# Side-chain swaps in a nanobody designed against a phage gp6-like head-tail connector protein

The target was a phage gp6-like head-tail connector protein, or possibly one domain of it. The site of interest was largely helical, with a few loop residues, and it mixed aromatic and aliphatic side chains with charges of both signs.

Target sequence: MAEPNMKNEYSERFDQLRKNRVEMSFHKYGPAKTNFKDKLVDALKTHDLCIEKYKETKNTEYLVDAANYLMFEFMYPQLDGAYFKATDSDESAGTVGEAIGEWGL

The binder was a nanobody (VHH) with this starting sequence: QVQLVESGGGLVQAGGSLRLSCAASGLTSELKAMAWFRRAPGKEREFVAAIALNNGNTYYADSVKGRFTISRDHAKNTVSLQMNSLRPEDTAVYYCAATRLGPFLNIDRAEDFDYWGQGTRVTVSA

Co-folded model of the target and the binder:
């Protein structure tokens, strides 16, 4: 199995831009915890607004902003009953015994 | 669903002062920041000042720092720009703008602003 070229499958630049934008927001609007955990800002609604701005302007910086709002909803969920459960289990992945050979052993 | 009306523009001599006001009406509870932008003849629109409505923090373009002050009036739906020590290069149409984006990473980027006033003209004579 060919190894993925991570330069084509992941963007360190996108991650760094996200972090820079979070830092700027802290200085301009205060801590994310205050804004999202206390529900002063609706993260999912604002994500949707960023997507609409991207569609209107084609400026991909709005995708960086949208990703940050998703991260804030993950960290401070505003949807009642939100939880994290991984989709994998020890019983489902590689249940036919091929997983180790398939993952480049 | 948000209307912005600017007032207070006019003609003033260099070194003088003006106070601009922007009244917001409609669904103002969704707004996260308000700002002033300006357009001088033959130039692109440029950021002047902004205020984050959640905490009152203010931000200024370098060209106006120390001379201009943005504030919210006691009415809470009005934002003002006190402009002191005016210079001829401050001559422009001044626009009030408002945005629902927040926390706002680009408080100084015009395309982040959803609502705009019609503008008020400021002329500073030598």
């Amino acid at each position: 199995m060919a190894e993925p070229n991570m330069k084509n499958e992941y963007s360190e630049r996108f991650d760094q831009l996200r972090k820079n934008r979070v830092e700027m927001s802290f200085h301009k609007y205060g801590p994310a915890k205050t804004n999202f955990k206390d529900k002063l800002v609706d993260a999912l609604k604002t994500h949707d607004l960023c997507i609409e701005k991207y569609k209107e302007t084609k400026n991909t910086e709005y995708l960086v902003d949208a990703a940050n709002y998703l991260m804030f909803e993950f960290m401070y969920p505003q949807l009642d009953g939100a939880y994290f459960k991984a989709t994998d289990s020890d019983e489902s992945a590689g249940t036919v015994g091929e997983a180790i050979g398939e993952w480049g052993l | 669903q948000v209307q912005l009306v600017e007032s207070g523009g006019g003609l003033v001599q260099a070194g003088g002062s003006l106070r601009l006001s922007c009244a917001a009406s409609g669904l103002t509870s969704e707004l996260k920041a308000m700002a002033w932008f300006r357009r001088a003849p033959g130039k692109e629109r440029e950021f002047v000042a902004a205020i984050a409505l959640n905490n009152g923090n203010t931000y200024y373009a370098d060209s106006v720092k120390g001379r201009f002050t943005i504030s919210r009036d006691h009415a809470k739906n009005t934002v003002s720009l006190q402009m002191n020590s005016l210079r001829p290069e401050d001559t422009a149409v001044y626009y009030c703008a408002a945005t629902r984006l927040g926390p706002f990473l680009n408080i100084d980027r015009a395309e982040d602003f959803d609502y705009w006033g019609q503008g008020t003209r400021v002329t500073v004579s030598a």

Residues are numbered sequentially along each chain, without an antibody numbering scheme, and CDR1, CDR2 and CDR3 are the binder's variable loops. All structures and effects on binding described here were predicted by computation, and none was measured in a laboratory. In each trial, a script made one or more swaps in the best design so far. At first this was the starting design, which could not be placed reliably on the target.

## Trial 1: N54I+N106K

Binder Asn54 in CDR2 became a hydrophobic isoleucine, and Asn106 in CDR3 became a positively charged lysine. Neither asparagine had known contacts. The variant performed about as well as the starting design in silico and was not kept. Its position on the target was also uncertain.

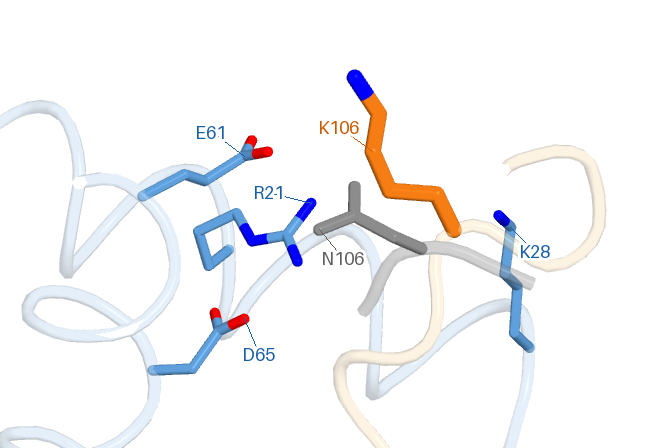
The N106K swap is shown with the old side chain in gray, the new one in orange, and target Arg21, Lys28, Glu61 and Asp65 in blue. In every panel, a dashed line is a polar contact in that particular model; a bond that most other predictions lack is treated as absent in the text.

## Trial 2: R100V+L105D

In CDR3, where no contacts could be assigned, Arg100 became valine and Leu105 became aspartate. The pair underperformed the starting design in silico and was dropped. Both swaps made the loop more negative, but without a dependable pose the loss could not be traced to either.

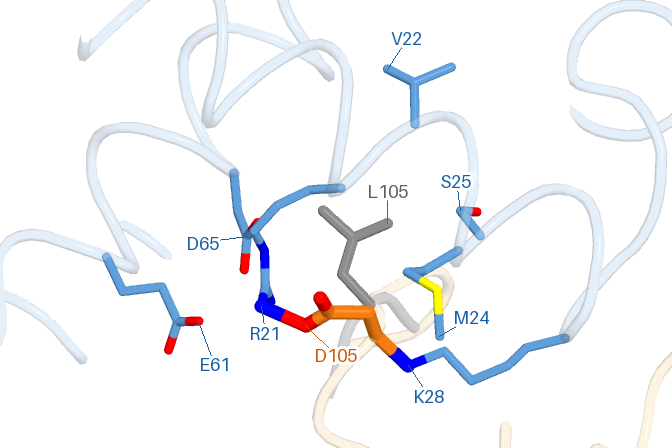
The L105D swap is shown with target Arg21, Met24, Lys28 and Asp65.

## Trial 3: R109F

Binder Arg109 in CDR3, which had no established partner, gave up its charge for the aromatic ring of phenylalanine. In silico, this variant underperformed the starting design, so arginine stayed. The single swap suggested that arginine suited the position better, although no trustworthy contacts showed why.

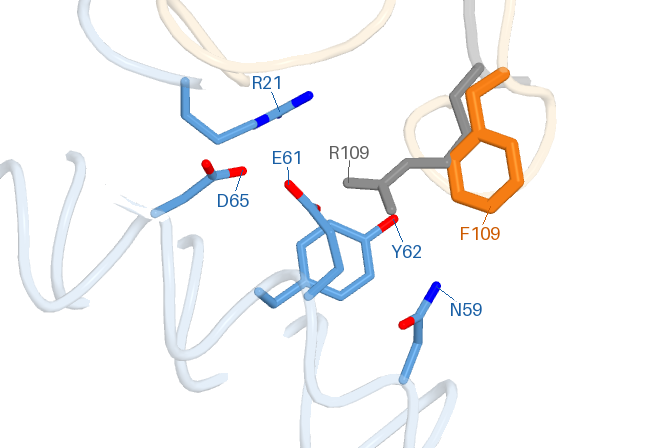
The R109F swap appears with target Arg21, Glu61, Tyr62 and Asp65.

## Trial 4: L101Y+F104Y+R109K

Tyrosine replaced both Leu101 and Phe104 in CDR3, and lysine replaced Arg109, preserving its charge. What the old residues touched was unknown. The result was roughly level with the starting design in silico. The binder still lacked a reliable placement, and the swaps were set aside.

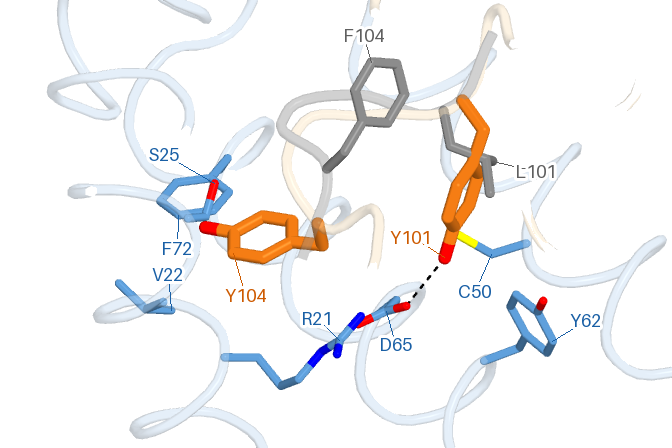
The F104Y and L101Y swaps are drawn with target Cys50, Tyr62, Asp65 and Phe72.

## Trial 5: D108N+F113W

Binder Asp108 became its neutral counterpart asparagine, and Phe113 became the larger tryptophan. Neither CDR3 residue had defined contacts. Performance in silico was essentially unchanged and the pose remained unresolved, so the starting design was retained.

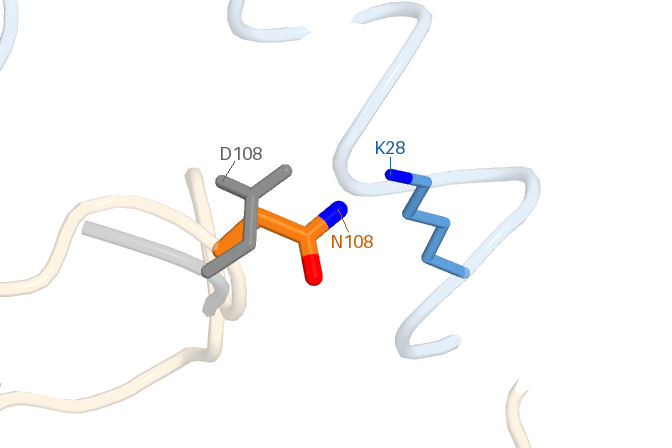
The D108N swap is shown with target Lys28.

## Trial 6: L105V

Leu105 in CDR3, with no known partner, was shortened to valine, which branches closer to the backbone. The variant about matched the starting design in silico and was not adopted. Exchanging these aliphatic side chains did not settle how the binder sat.

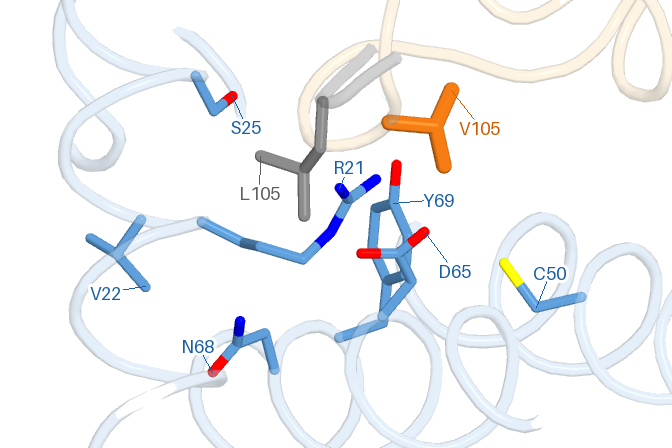
The L105V swap appears with target Arg21, Ser25, Asp65 and Tyr69.

## Trial 7: N54S+N57L+L101V

In CDR2, Asn54 became serine and Asn57 became leucine, while Leu101 in CDR3 became valine. None had assignable contacts. This combination underperformed the starting design in silico and was discarded. With no credible pose, the cause stayed open.

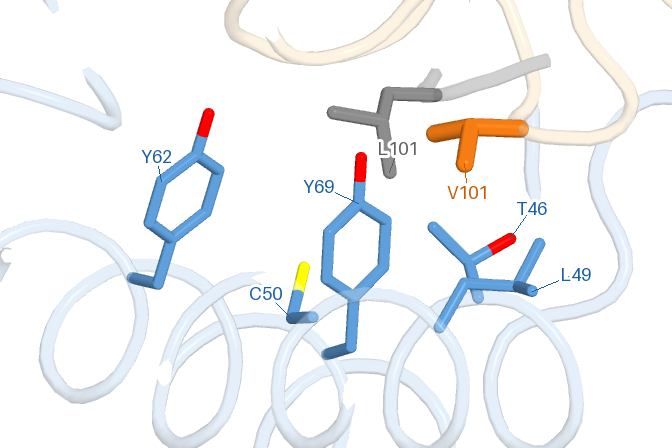
The L101V swap is drawn with target Thr46, Leu49, Cys50, Tyr62 and Tyr69.

## Trial 8: L101T+F104W

A small polar threonine replaced binder Leu101, and a bulky tryptophan replaced Phe104, both at CDR3 positions with undetermined contacts. The starting design outperformed this variant in silico and remained the best design so far. The variant's placement was too uncertain to explain the difference.

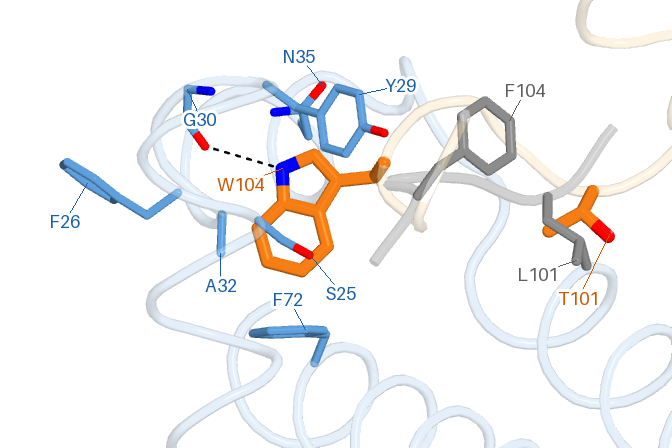
The F104W and L101T swaps are shown with target Ser25, Phe26, Tyr29 and Phe72.

## Trial 9: A33W

Ala33 in CDR1, which had no known target neighbor, became tryptophan. The added bulk made little difference in silico and produced no reliable pose. Alanine was kept.

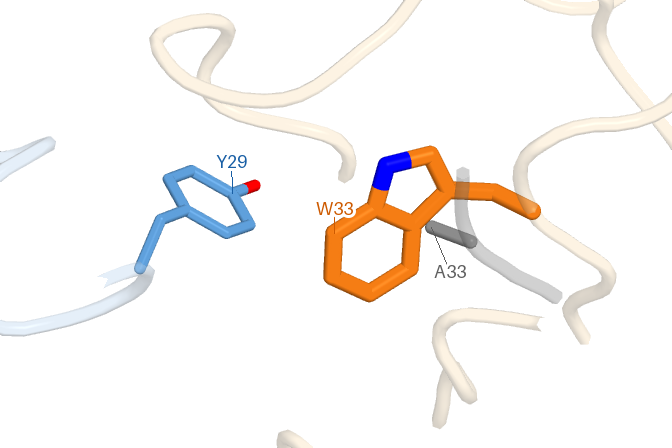
The A33W swap appears with target Tyr29.

## Trial 10: E30D+P103Q

Glu30 in CDR1 was shortened to aspartate, and the rigid Pro103 in CDR3 became a flexible, polar glutamine. The contacts of both were unknown. In silico the variant was on a par with the starting design. Its binding mode was likewise undefined, and neither swap was carried forward.

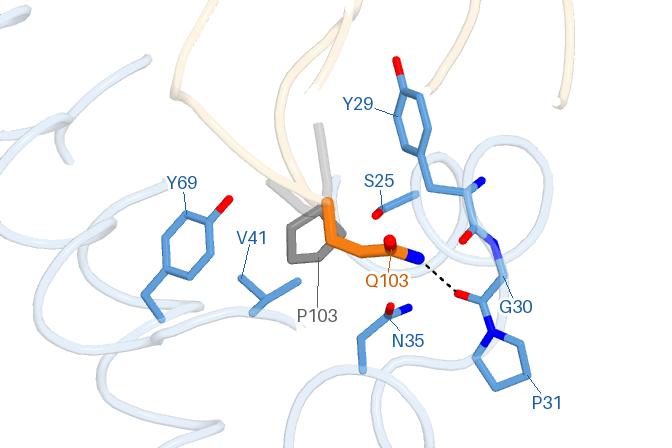
The P103Q swap is drawn with target Ser25, Tyr29, Asn35 and Tyr69.

## Trial 11: I107V

Ile107 in CDR3, also without assigned contacts, was trimmed by one carbon to valine. The variant performed much like the starting design in silico and was not retained. It could not be positioned with confidence either.

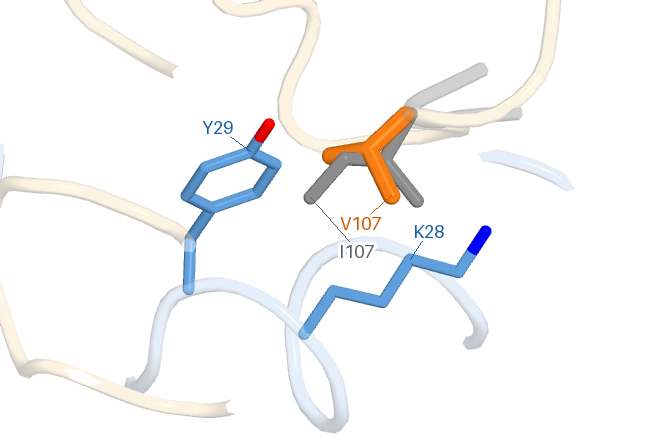
The I107V swap is shown with target Lys28 and Tyr29.

## Trial 12: P103F+L105P

Binder Pro103 became phenylalanine and Leu105 became proline, which in effect moved the proline two places along CDR3. Neither old residue had known contacts. The pair outperformed the starting design in silico and became the best design so far.

The binder now had a well-defined pose. Its Phe103 nestled among target Ser25, Phe26, Tyr29, Ala32, Asn35, Phe36 and Phe72, with backbone hydrogen bonds to target Ser25 and Tyr69. Binder Pro105 rested against target Arg21, Met24 and Asp65, and its backbone hydrogen-bonded to target Lys28. The phenyl ring probably anchored the loop in an aromatic pocket, while proline may have stiffened a suitable backbone shape. Neither swap was tested alone, so the gain belonged to the pair.

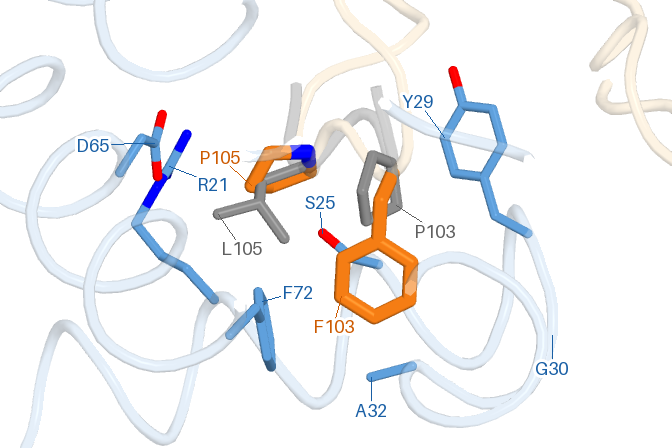
The P103F and L105P swaps appear with target Arg21, Ser25, Tyr29, Ala32, Asp65 and Phe72.

## Trial 13: L101T+F103Q

Binder Leu101, which lay against target Leu49, became threonine. Binder Phe103, seated among target Tyr29, Phe36, Phe72 and their neighbors, became glutamine. The variant underperformed the best design so far in silico and was rejected. Its pose was no longer reliable. Polar side chains plausibly served these nonpolar surfaces poorly, although the share of each swap was unknown.

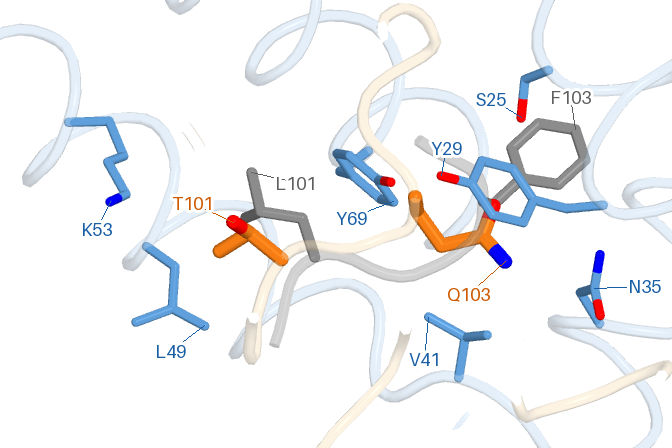
The F103Q and L101T swaps are drawn with target Tyr29, Asn35, Leu49 and Tyr69.

## Trial 14: G102W+N106H

In CDR3, tryptophan replaced Gly102, whose backbone hydrogen-bonded to target Tyr69. Histidine replaced binder Asn106, which only grazed target Arg21, Met24, Lys28 and Glu61. In silico these swaps underperformed the best design so far, and they were dropped. The binder again lost its defined placement. A large ring may not have fitted where glycine brought the backbone close to the target, but histidine could also have contributed.

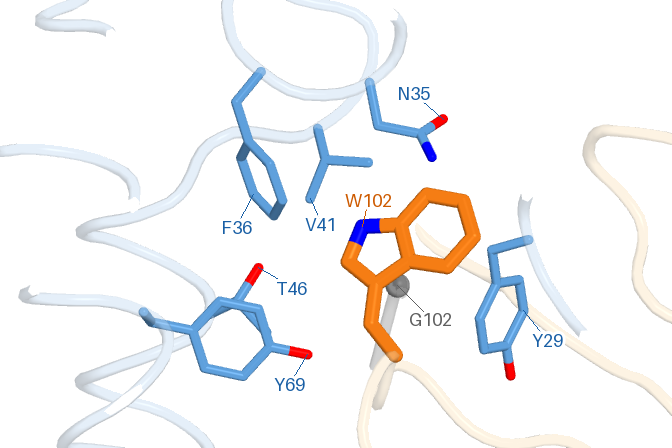
The G102W swap is shown with target Tyr29, Phe36, Val41 and Tyr69.

## Trial 15: L101R+F103Y

Binder Leu101, next to target Leu49, became arginine, and binder Phe103 in the aromatic pocket became tyrosine. This variant underperformed the best design so far by a wide margin in silico and was discarded. No dependable contacts remained. Arginine may have put a positive charge against target Leu49 and near target Lys53, and the tyrosine hydroxyl may have lacked room or a partner in the pocket. The trial could not separate these possibilities.

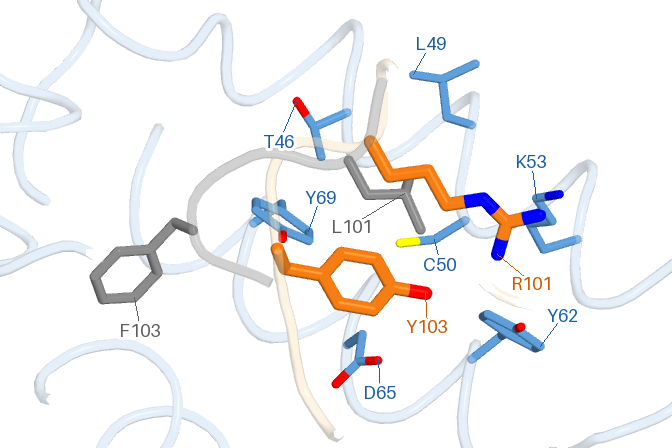
The F103Y and L101R swaps are laid onto the earlier design's pose, with target Leu49, Lys53, Tyr62 and Tyr69.

## Trial 16: F104Q+N106D

Binder Phe104, which leaned on target Tyr29 and Tyr62, became glutamine. Binder Asn106, in light contact with target Arg21, Met24, Lys28 and Glu61, became aspartate. Together they outperformed the best design so far in silico, and both were carried forward.

Binder Gln104 lay against target Asp65 and hydrogen-bonded to it and to target Tyr69. Binder Asp106 formed a salt bridge with target Arg21, though it also sat near the like charge of target Glu61. This part of the site was rich in charged and hydrogen-bonding groups, so the new polar pairings probably outweighed the lost aromatic contact and any repulsion. Neither swap could be credited separately.

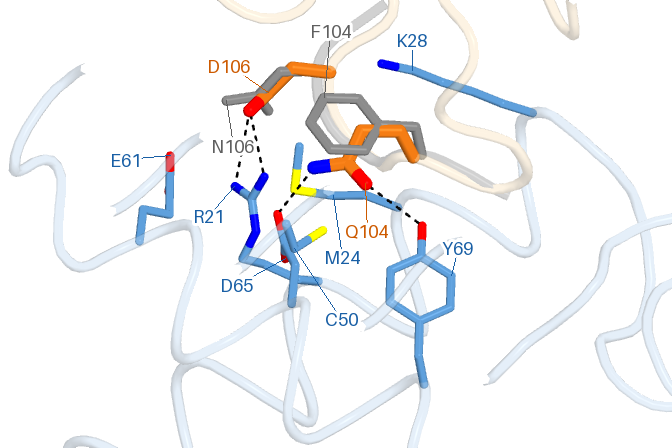
The F104Q and N106D swaps appear with target Arg21, Glu61, Asp65 and Tyr69.

## Trial 17: F113Y

Phe113, late in CDR3 and only brushing target Lys53, gained a hydroxyl by becoming tyrosine. The variant outperformed the best design so far in silico and took its place. Binder Tyr113 made the same marginal contact, so the interface contacts did not explain the gain.

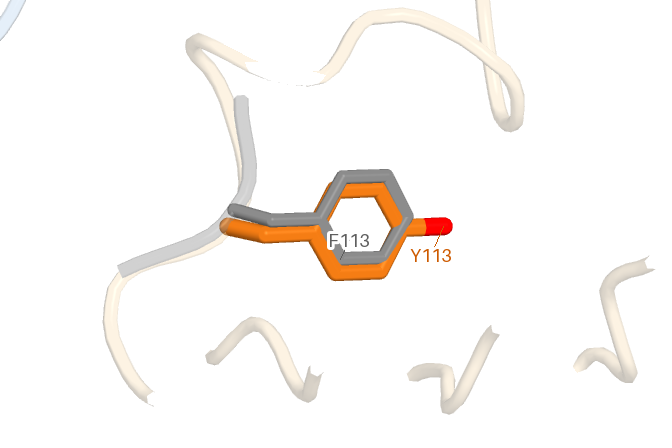
The F113Y swap is shown with no target residue close enough to be drawn.

## Trial 18: N54R+A110L+E111A

In CDR2, Asn54, which hydrogen-bonded to target Asn35, became arginine. In CDR3, Ala110, which had no persistent target contact, became leucine, and Glu111 became alanine. That glutamate had touched target Thr57, hydrogen-bonded to target Asn59 and made a backbone hydrogen bond to target Lys53. In silico the combination outperformed the best design so far, and all three swaps were kept.

Binder Arg54 preserved the bond to target Asn35, added one to the backbone of target Tyr29 and lay along target Leu40. The unchanged binder Lys32 gained a hydrogen bond to the backbone of that leucine. Binder Leu110 found no steady partner, and Ala111 kept only the backbone bond to target Lys53. The longer reach of arginine was a plausible source of the gain, but no variant isolated it.

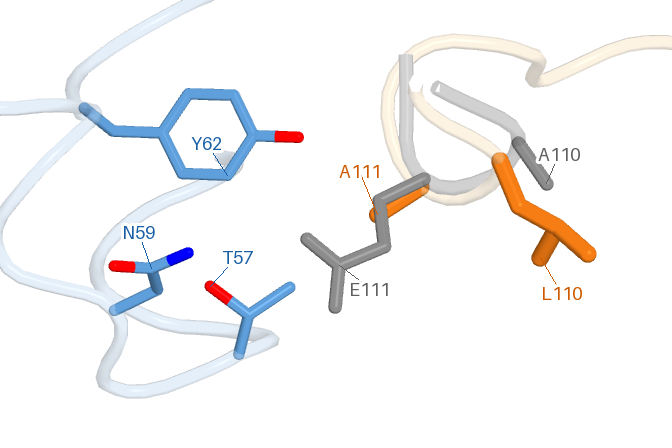
The E111A and A110L swaps are drawn with target Thr57, Asn59 and Tyr62.

## Trial 19: Y59L

Binder Tyr59 in CDR2, which pressed against target Lys28 and hydrogen-bonded to its backbone, became leucine. The swap heavily underperformed the best design so far in silico, and tyrosine was retained. Binder Leu59 made no lasting contact with the target. Being shorter and lacking a hydroxyl, leucine probably could neither span the gap nor replace the hydrogen bond.

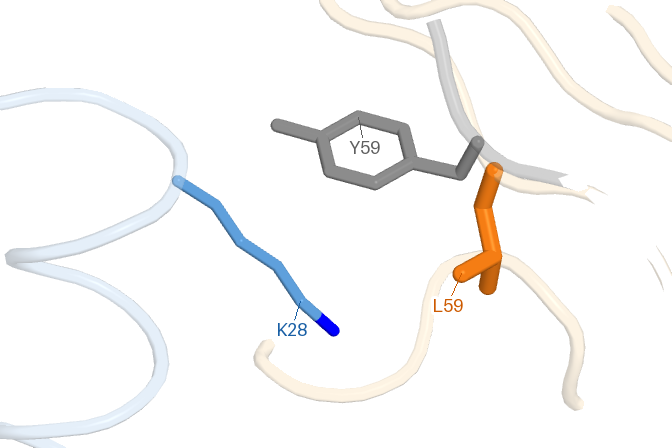
The Y59L swap is shown with target Lys28.

## The resulting design: N54R+P103F+F104Q+L105P+N106D+A110L+E111A+F113Y

The overall best design came from trial 18 and included the swaps from trials 12, 16 and 17. It far outperformed the starting design in silico, and its interface was predicted with confidence.

Final sequence: QVQLVESGGGLVQAGGSLRLSCAASGLTSELKAMAWFRRAPGKEREFVAAIALRNGNTYYADSVKGRFTISRDHAKNTVSLQMNSLRPEDTAVYYCAATRLGFQPDIDRLADYDYWGQGTRVTVSA

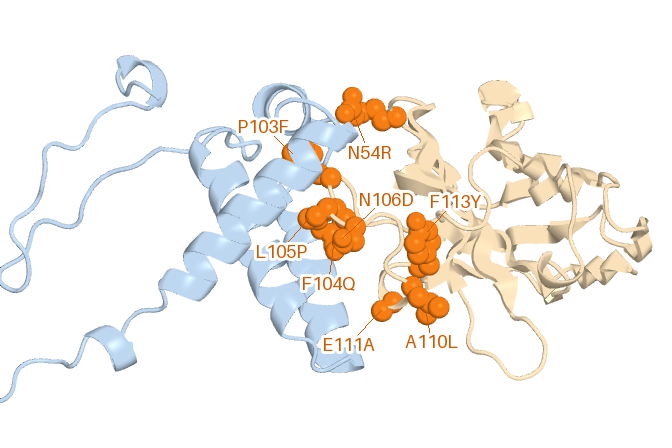
The whole final complex is shown with the target in pale blue, the binder in pale orange, and the side chains that differ from the start as orange spheres.

## What the predictions favored against this target

The predictions favored an interface centered on binder residues 100 to 106 of CDR3. Phenylalanine at 103 filled the pocket lined by target Tyr29, Phe36 and Phe72, and proline at 105 lay against target Arg21 and Met24. Glycine at 102 offered its backbone to target Tyr69, while binder Arg100 and Leu101 covered target Leu49.

Beside this nonpolar core, the modelled interface relied on polar and charged partners. Glutamine at binder position 104 bonded to target Asp65 and Tyr69, and aspartate at 106 paired with target Arg21. Binder Arg109, despite lying near target Arg21, formed salt bridges with target Glu61 and Asp65, and it joined binder Asp112 in hydrogen-bonding to target Tyr62. Binder Glu30 and Asp114 paired with target Lys45 and Lys53, respectively.

In CDR2, the predictions favored side chains able to donate hydrogen bonds to the target's backbone. Binder Arg54 reached target Tyr29, and binder Asn55, Asn57 and Tyr59 converged on target Lys28. Tyrosine was also preferred to phenylalanine at CDR3 position 113, for reasons the contacts did not reveal.

The clearest swaps to avoid, each tested alone, were leucine in place of binder Tyr59 and phenylalanine in place of binder Arg109, the latter tried only before a pose emerged. Less directly, because those swaps came in pairs, the predictions argued against polar or charged side chains at binder positions 101 and 103 and against bulk at 102.